Student: The target is a bacterial HTH-type transcriptional regulator: MQLSSTMQTFILHWGEMGSRWGVNRTVAQIHALLYLAGEPLTAETITETLGVARSNVSTSLRELQSWGLVQVSQKLGDRRDYFASQQDVWDIFMTIMEGRKQRELDPTLTTLRNCSVEGKEDSETPAEVQARIDDTLEFLEQLIEWYGQMKSVDRNTLIKLMKLGARVQSLMGK

The starting minibinder is: HPSLSSRELRRRLLAVPRFFAQFFFFMSFYAAIEDGGGEDAEEAARAAEDLFFSMRDAFEELLQ

This is the structural model for those sequences.
Amino acid sequence: MQLSSTMQTFILHWGEMGSRWGVNRTVAQIHALLYLAGEPLTAETITETLGVARSNVSTSLRELQSWGLVQVSQKLGDRRDYFASQQDVWDIFMTIMEGRKQRELDPTLTTLRNCSVEGKEDSETPAEVQARIDDTLEFLEQLIEWYGQMKSVDRNTLIKLMKLGARVQSLMGK
Amino acid sequence: HPSLSSRELRRRLLAVPRFFAQFFFFMSFYAAIEDGGGEDAEEAARAAEDLFFSMRDAFEELLQ
Repeated sequence: MQLSSTMQTFILHWGEMGSRWGVNRTVAQIHALLYLAGEPLTAETITETLGVARSNVSTSLRELQSWGLVQVSQKLGDRRDYFASQQDVWDIFMTIMEGRKQRELDPTLTTLRNCSVEGKEDSETPAEVQARIDDTLEFLEQLIEWYGQMKSVDRNTLIKLMKLGARVQSLMGK
Repeated sequence: HPSLSSRELRRRLLAVPRFFAQFFFFMSFYAAIEDGGGEDAEEAARAAEDLFFSMRDAFEELLQ
């Protein structure tokens, strides 16, 4: 598939931003391509368009599918798999955030809760360390609750709340 | 079980500021798109970066 200069810039930039947030650069670039294409692509087309090894494309597509960011389909009479991205930017962002919560944030919360319980039962844990564990746990629980509340409001209300917060901060700060 | 000062626990806790910085970035970027200004993406990235470092520093302080 032919990429305009603008499309190439977008794909490269999305890959760089993904890498900054801990996402594999190639995975992010493949996702960006599928988003820009606006139509289902085969793994062969992705390989040709980006110049990425076919095995790397296959692995990246499986990762994107596991996140729910990419769906696979087939056409009648065609044995090839076709891959498509979600097209609603809000849905993409919320899918990514929920996936990161499940993979990274939830396990951290569980580990911290276990540390809190064990520290109270462990005579070798200083009271100051126990308090720091408990303060960290309380802070993380409050943040996760806030995240859950923000997800439950509609997108327009959330955007208004974010803009209001920025205006309040500006007025309070100077 | 890893302690709060363990290398593994510290690595996991750094995912917290990254998570919320990314959430803030997505919300700010989406708000900029709704106003018709794609150029605000760089401003959203800078704000998210500032949030990440601020929260990272806060968590590191709690763990000392």

Tutor: Every structure here is computed, and each effect reflects how a model rates the interface, not a measurement.

Student: What happens if the binder changes alanine 48 to phenylalanine and glutamine 64 to leucine?

Tutor: Ala48, in the second helix, grazes the target's Trp21, while Gln64, at the tail, makes a backbone hydrogen bond to the target's Arg132. The design scores far below the start, which remains the parent, the design we build on. The model cannot place the binder with confidence, so there are no new contacts to inspect. Leucine could make the same backbone bond, which casts some suspicion on the bulky phenylalanine.

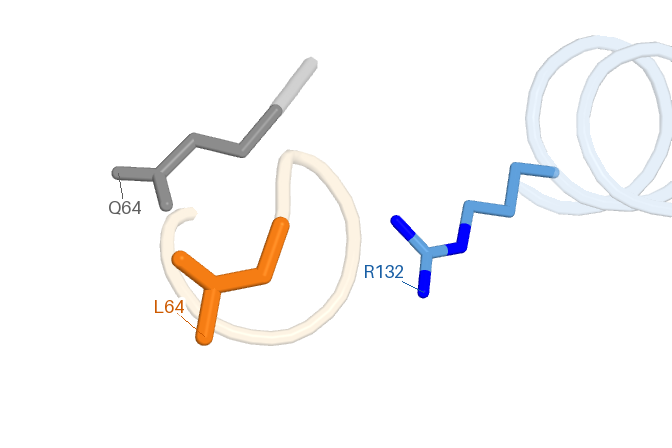
Glutamine 64 to leucine beside the target's Arg132, with the old side chain gray, the new one orange and target residues blue. These views use one predicted model apiece and draw its polar contacts as dashes; a bond that most other predictions lack is treated as absent in the text.

Student: How about arginine 18 to asparagine with phenylalanine 19 to methionine?

Tutor: Both lie in the first helix. Arg18 rests on the target's Trp21, near the like charge of its Arg100, and Phe19 nestles among its Met97, Arg100, Lys101, Leu105 and Tyr147. Predicted binding is weaker, with no reliable placement. Losing a broad, rigid ring may cost more than easing the repulsion gains.

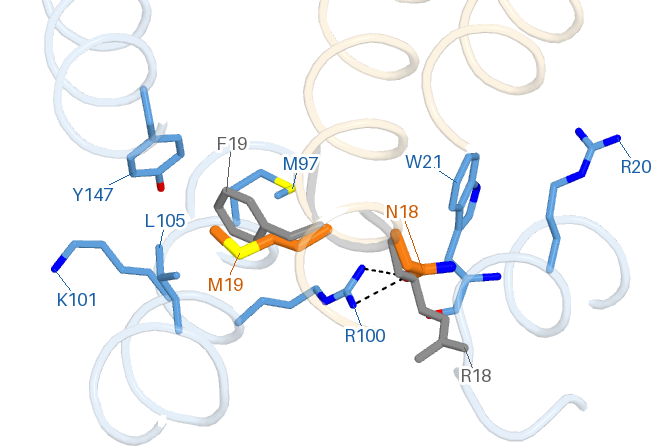
Arginine 18 to asparagine and phenylalanine 19 to methionine, near the target's Trp21, Met97, Arg100 and Tyr147.

Student: And valine 16 to threonine with phenylalanine 29 to arginine?

Tutor: On that same helix, Val16 touches the target's Leu105 and Leu140, and Phe29 lies against its Phe93. Predicted affinity decreases sharply, and the binding mode becomes uncertain. Both changes bring polar groups to greasy surfaces, so either could be responsible.

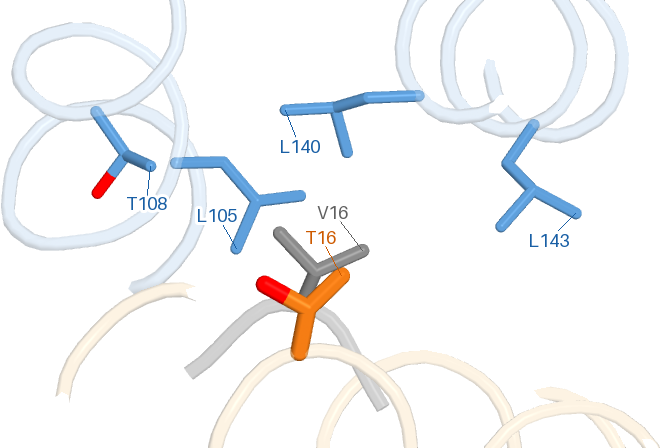
Valine 16 to threonine, with the target's Leu105, Thr108, Leu140 and Leu143.

Student: What about glutamine 22 to glutamate and aspartate 35 to methionine?

Tutor: Gln22 fits against the target's Trp21, Met97 and Arg100, hydrogen bonding to that arginine. Asp35, at the end of the first helix, forms a salt bridge with the target's Lys163. The predicted effect is negative, and no dependable complex emerges. Glutamate might pair with Arg100, but it puts a charge beside nonpolar groups, and methionine cannot keep the salt bridge.

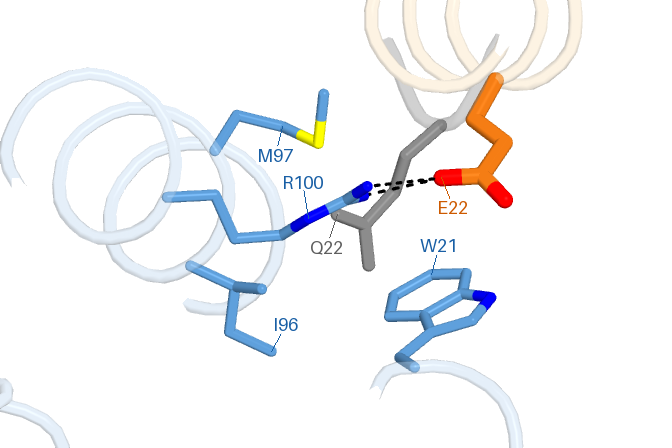
Glutamine 22 to glutamate among the target's Trp21, Ile96, Met97 and Arg100.

Student: Suppose we take glutamine 22 to phenylalanine, with leucine 9 to glutamine.

Tutor: Gln22 has that bond to Arg100, while Leu9, early in the first helix, brushes the target's Thr111 and Cys115. The pair is predicted to weaken binding greatly, leaving the binder's position unresolved. Phenylalanine cannot replace the hydrogen bond and may crowd the site, though Leu9 could matter too.

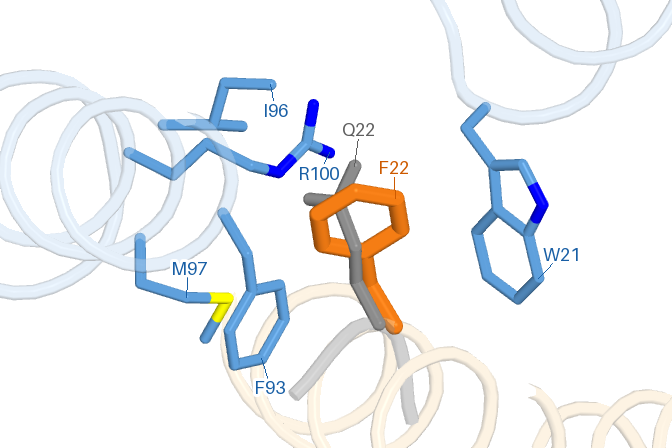
Glutamine 22 to phenylalanine near the target's Trp21, Phe93, Met97 and Arg100.

Student: What do serine 28 to arginine and leucine 62 to lysine do?

Tutor: Ser28 in the first helix just reaches the target's Met162, and Leu62 in the second leans on its Phe139. This design scores above the parent and replaces it. Arg28 skims the target's Ala166, Lys62 keeps the Phe139 contact, and the binder's Phe59 gains the target's Leu140. Lysine's hydrocarbon stem probably stands in for leucine while its charge stays exposed, but neither change can be credited alone.

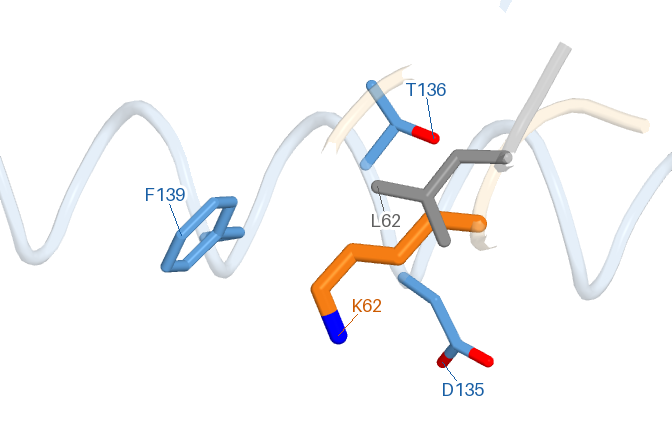
Leucine 62 to lysine beside the target's Asp135, Thr136 and Phe139.

Student: How does it fare with tyrosine 30 to phenylalanine and leucine 63 to glutamate?

Tutor: Tyr30, late in the first helix, contacts the target's Val89, Trp90, Phe93, Arg155 and Ile159, and hydrogen bonds to Arg155. Leu63, ending the second helix, lightly touches the target's Arg132 and Thr136. Predicted binding is much weaker, with no trustworthy arrangement. The missing hydroxyl may matter, as may the new charge at 63.

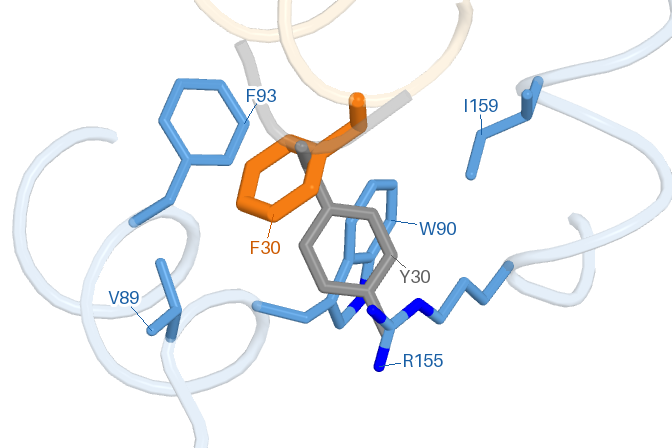
Tyrosine 30 to phenylalanine among the target's Val89, Trp90, Phe93, Arg155 and Ile159.

Student: Then tyrosine 30 to glutamate, with glutamate 61 to arginine?

Tutor: Tyr30 has the contacts just described, and Glu61 in the second helix has no lasting ones. Predicted affinity decreases. Glu30 forms a salt bridge with the target's Arg155 and still touches Trp90 and Ile159, but loses Val89 and Phe93, while Arg61 stays off the target. The charge pair apparently cannot make up for the ring.

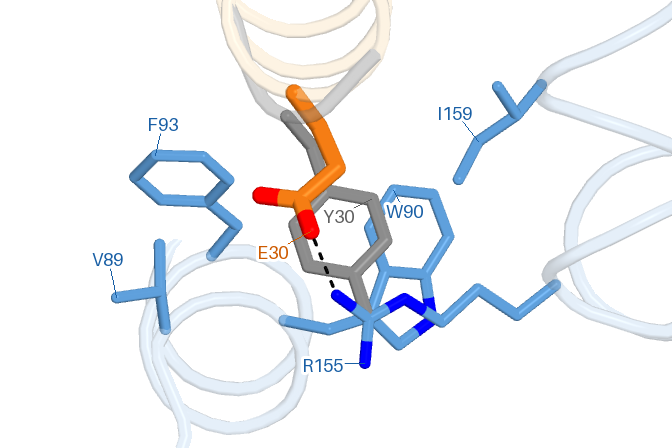
Tyrosine 30 to glutamate, with the target's Trp90, Phe93, Arg155 and Ile159.

Student: What of phenylalanine 23 to tryptophan and alanine 48 to lysine?

Tutor: Phe23, midway along the first helix, is enclosed by the target's Met94, Met97, Trp146, Tyr147 and Met150, and Ala48 sits against its Trp21. The predicted effect is strongly negative, and the model settles on no clear complex. Both residues grow, so crowding at either site is plausible.

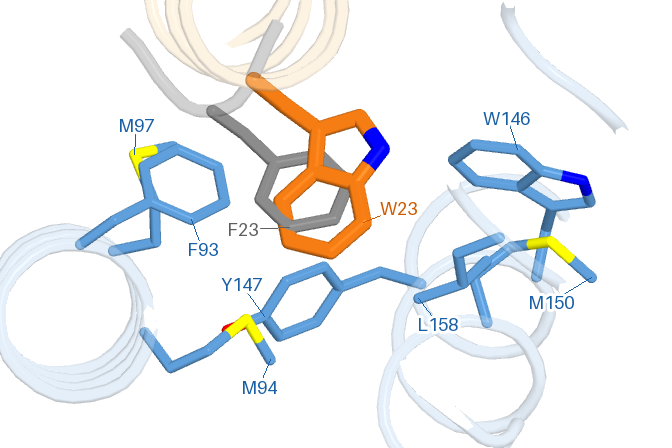
Phenylalanine 23 to tryptophan amid the target's Met94, Met97, Trp146, Tyr147 and Met150.

Student: And tyrosine 30 to glutamine with glutamate 61 to tyrosine?

Tutor: Again Tyr30 spans the patch from the target's Val89 to its Arg155, and Glu61 is free. The design scores below the parent. Gln30 keeps only Trp90, and Tyr61 finds no steady partner. Glutamine can hydrogen bond, but it seems too small and polar to cover this patch.

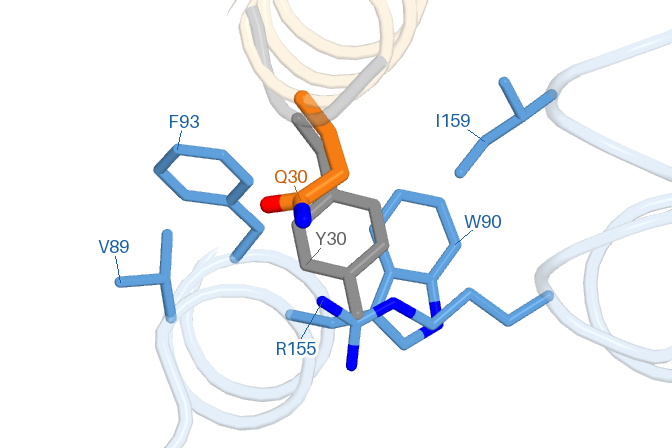
Tyrosine 30 to glutamine near the target's Trp90, Phe93 and Arg155.

Student: How about leucine 4 to isoleucine and methionine 55 to isoleucine?

Tutor: Leu4, in the opening loop, grazes the target's Cys115. Met55, in the second helix, contacts its Leu143 and Met172. Predicted affinity increases, making this the new parent. Ile4 settles on the target's Thr111, and the binder's Ser3 gains a hydrogen bond to the target's Glu118, while Ile55 only brushes Phe139 and Leu143. A better seated loop may be the reason, though the two changes are not separated.

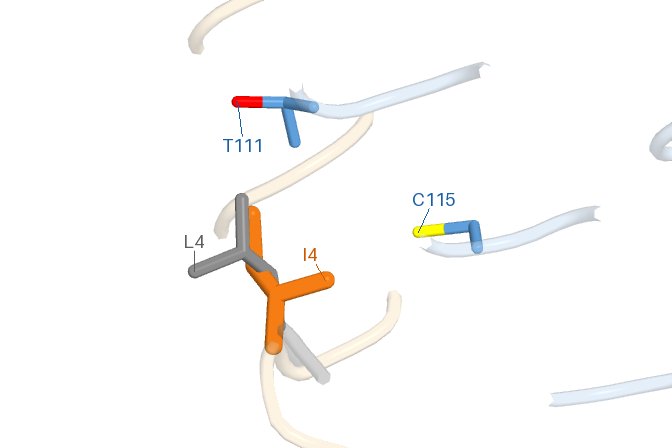
Leucine 4 to isoleucine beside the target's Thr111 and Cys115.

Student: What happens with proline 2 to alanine and phenylalanine 19 to methionine?

Tutor: Pro2, in the same loop, has only a glancing contact with the target's Glu118, whereas Phe19 fills the site between its Met97 and Tyr147. The design falls far below the parent in predicted binding and has no convincing placement. Met19 has now fared poorly with two different partners, suggesting that the ring matters.

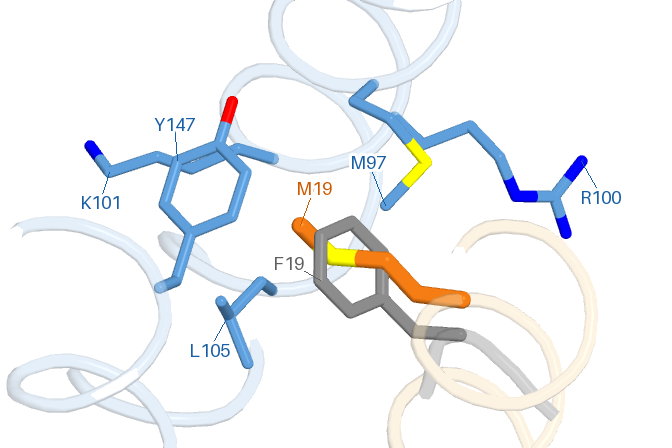
Phenylalanine 19 to methionine among the target's Met97, Arg100, Lys101, Leu105 and Tyr147.

Student: And leucine 13 to tyrosine with leucine 63 to tyrosine?

Tutor: These leucines, one from each helix, both rest on the target's Thr136. The changes are predicted to weaken binding severely, and the docking becomes unclear. Two large rings converging on one spot may simply not fit.

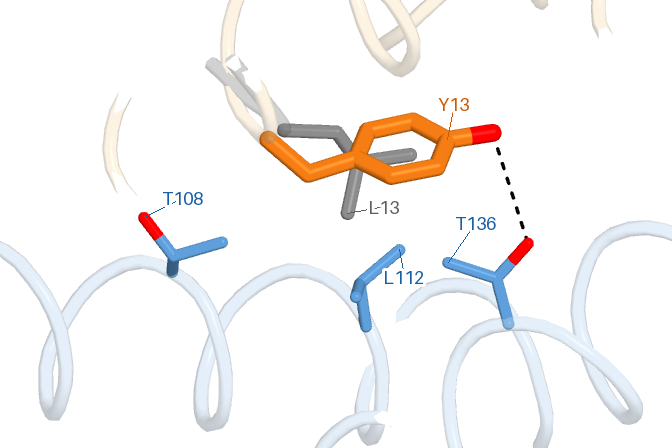
Leucine 13 to tyrosine, with the target's Thr108, Leu112 and Thr136.

Student: What about proline 17 to alanine and serine 54 to leucine?

Tutor: Pro17 is in the first helix and Ser54 in the second, and neither holds a contact with the target. Predicted binding is stronger, so both are carried forward. The new residues also stay off the target, but the binder's Phe20 gains the target's Leu140 and Ile144, Val16 shifts from Leu140 to Thr108, and a few other contacts drop away. Alanine and leucine favor helices more than proline and serine do, so the benefit may come through the binder's own fold.

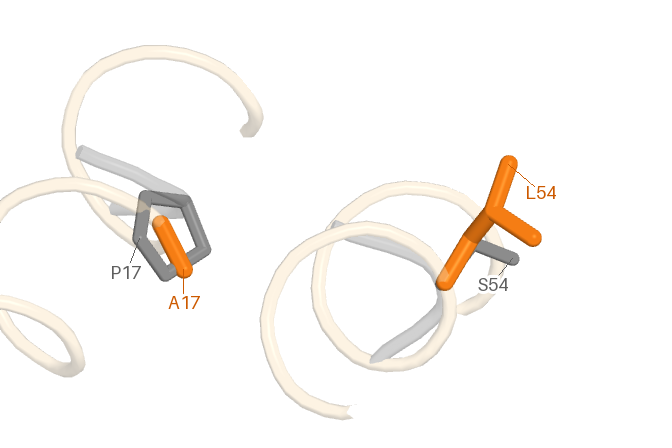
Proline 17 to alanine and serine 54 to leucine, with no target residue close enough to be drawn.

Student: Suppose glutamine 22 to aspartate comes with tyrosine 30 to glutamate.

Tutor: Gln22 still bonds to the target's Arg100 and touches Trp21 and Met97. Tyr30 now lies on the target's Trp90, Phe93 and Arg155. The predicted effect is negative. Asp22 forms a salt bridge with Arg100 and Glu30 another with Arg155, yet their contacts with Trp21, Met97 and Phe93 vanish. Those lost surfaces seem worth more than the charge pairs.

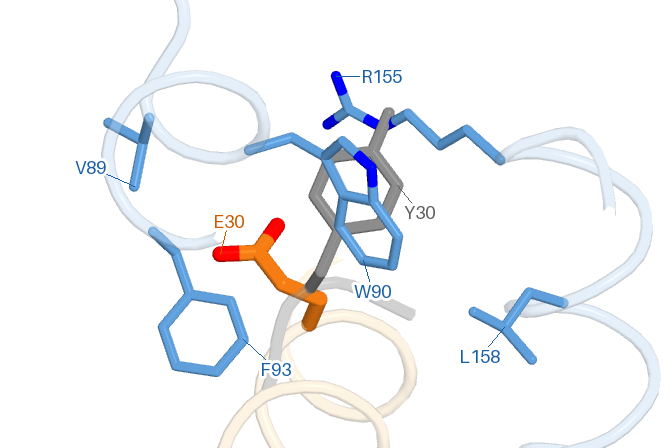
Tyrosine 30 to glutamate beside the target's Trp90, Phe93 and Arg155.

Student: How do serine 3 to aspartate and alanine 15 to glycine fare?

Tutor: In this parent, Ser3 just reaches the target's Cys115 and Glu118, and Ala15, in the first helix, its Glu104. Predicted affinity is essentially unchanged, so the parent stays. Asp3 loses touch with the target, Gly15 still skims Glu104, and the binder's Arg28 gains a hydrogen bond to the target's Gln169. Both changed positions appear peripheral.

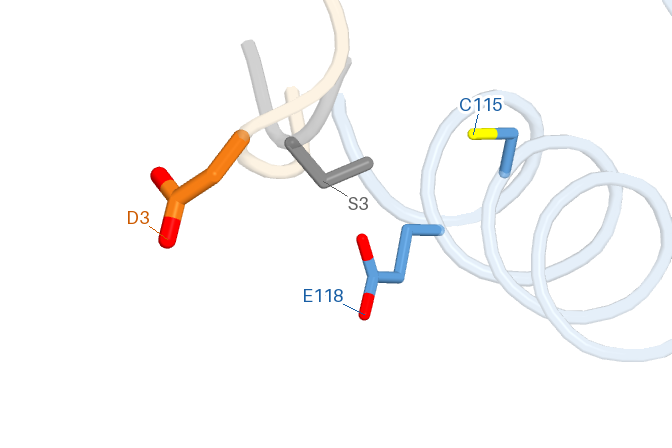
Serine 3 to aspartate near the target's Cys115 and Glu118.

Student: And alanine 15 to arginine with tyrosine 30 to methionine?

Tutor: Ala15 borders the target's Glu104, and Tyr30 covers its Trp90, Phe93 and Arg155. The design scores below the parent. Arg15 makes no salt bridge with Glu104, Met30 keeps only Trp90, and the binder's Gln22 slips off the target's Met97 and Arg100. Being hydrophobic is probably not enough at position 30.

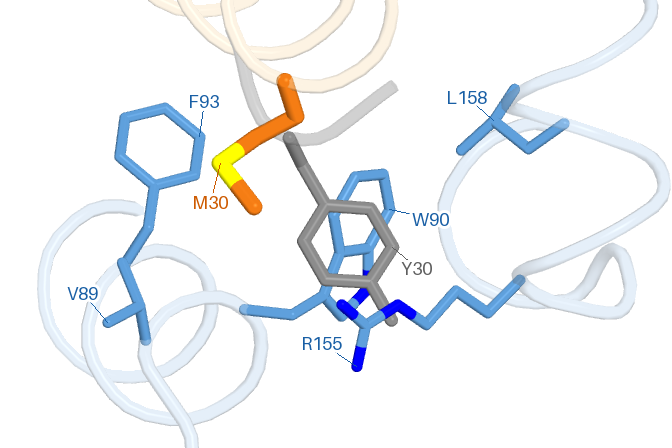
Tyrosine 30 to methionine, with the target's Trp90, Phe93 and Arg155.

Student: What about phenylalanine 26 to tyrosine and leucine 63 to isoleucine?

Tutor: Phe26, in the first helix, meets the target's Phe93, Ile96 and Met97, while Leu63 lightly touches its Arg132 and Thr136. The design scores about level with the parent, which is kept. Tyr26 preserves the same contacts, and Ile63 rests on Thr136. Both changes retain the general shape and character of the side chain, which likely explains the tolerance.

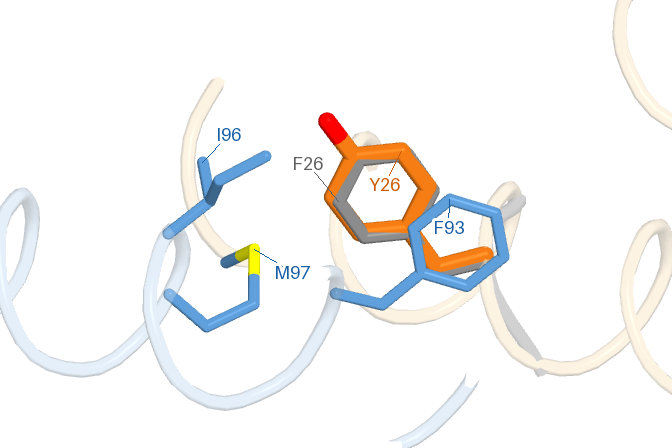
Phenylalanine 26 to tyrosine against the target's Phe93, Ile96 and Met97.

Student: Which design comes out best overall?

Tutor: The one carrying Ile4, Ala17, Arg28, Leu54, Ile55 and Lys62. Its predicted binding is far stronger than the start's, and its interface is modelled with confidence. Its sequence is: HPSISSRELRRRLLAVARFFAQFFFFMRFYAAIEDGGGEDAEEAARAAEDLFFLIRDAFEEKLQ

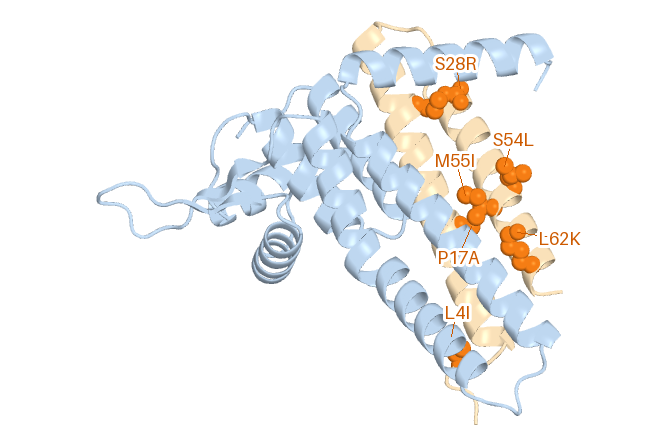
The whole final complex, with the target pale blue, the binder pale orange and side chains that differ from the start as orange spheres.

Student: So what does this target want from a binder?

Tutor: The predictions favor a helix presenting a broad aromatic face. The binder's Phe19, Phe20, Phe23 and Phe26, together with Met27, cover the target's hydrophobic surface around Phe93, Met97, Leu105, Trp146 and Tyr147. Phe25 reaches the target's Trp21, and Phe59 from the second helix its Phe139 and Leu143. Position 26 also accepts tyrosine. The predictions favor keeping tyrosine at 30 and glutamine at 22, which combine surface contact with polar groups near the target's arginines, and Asp35 opposite its Lys163.

The predicted gains come from leaving that core intact while adjusting the edges and choosing helix-friendly residues away from the target. The predictions argue against trading rings for methionine or for salt bridges, putting polar groups on greasy patches, and adding bulk at 13, 23 or 48. Since the changes come in pairs, each lesson about a single position remains an inference.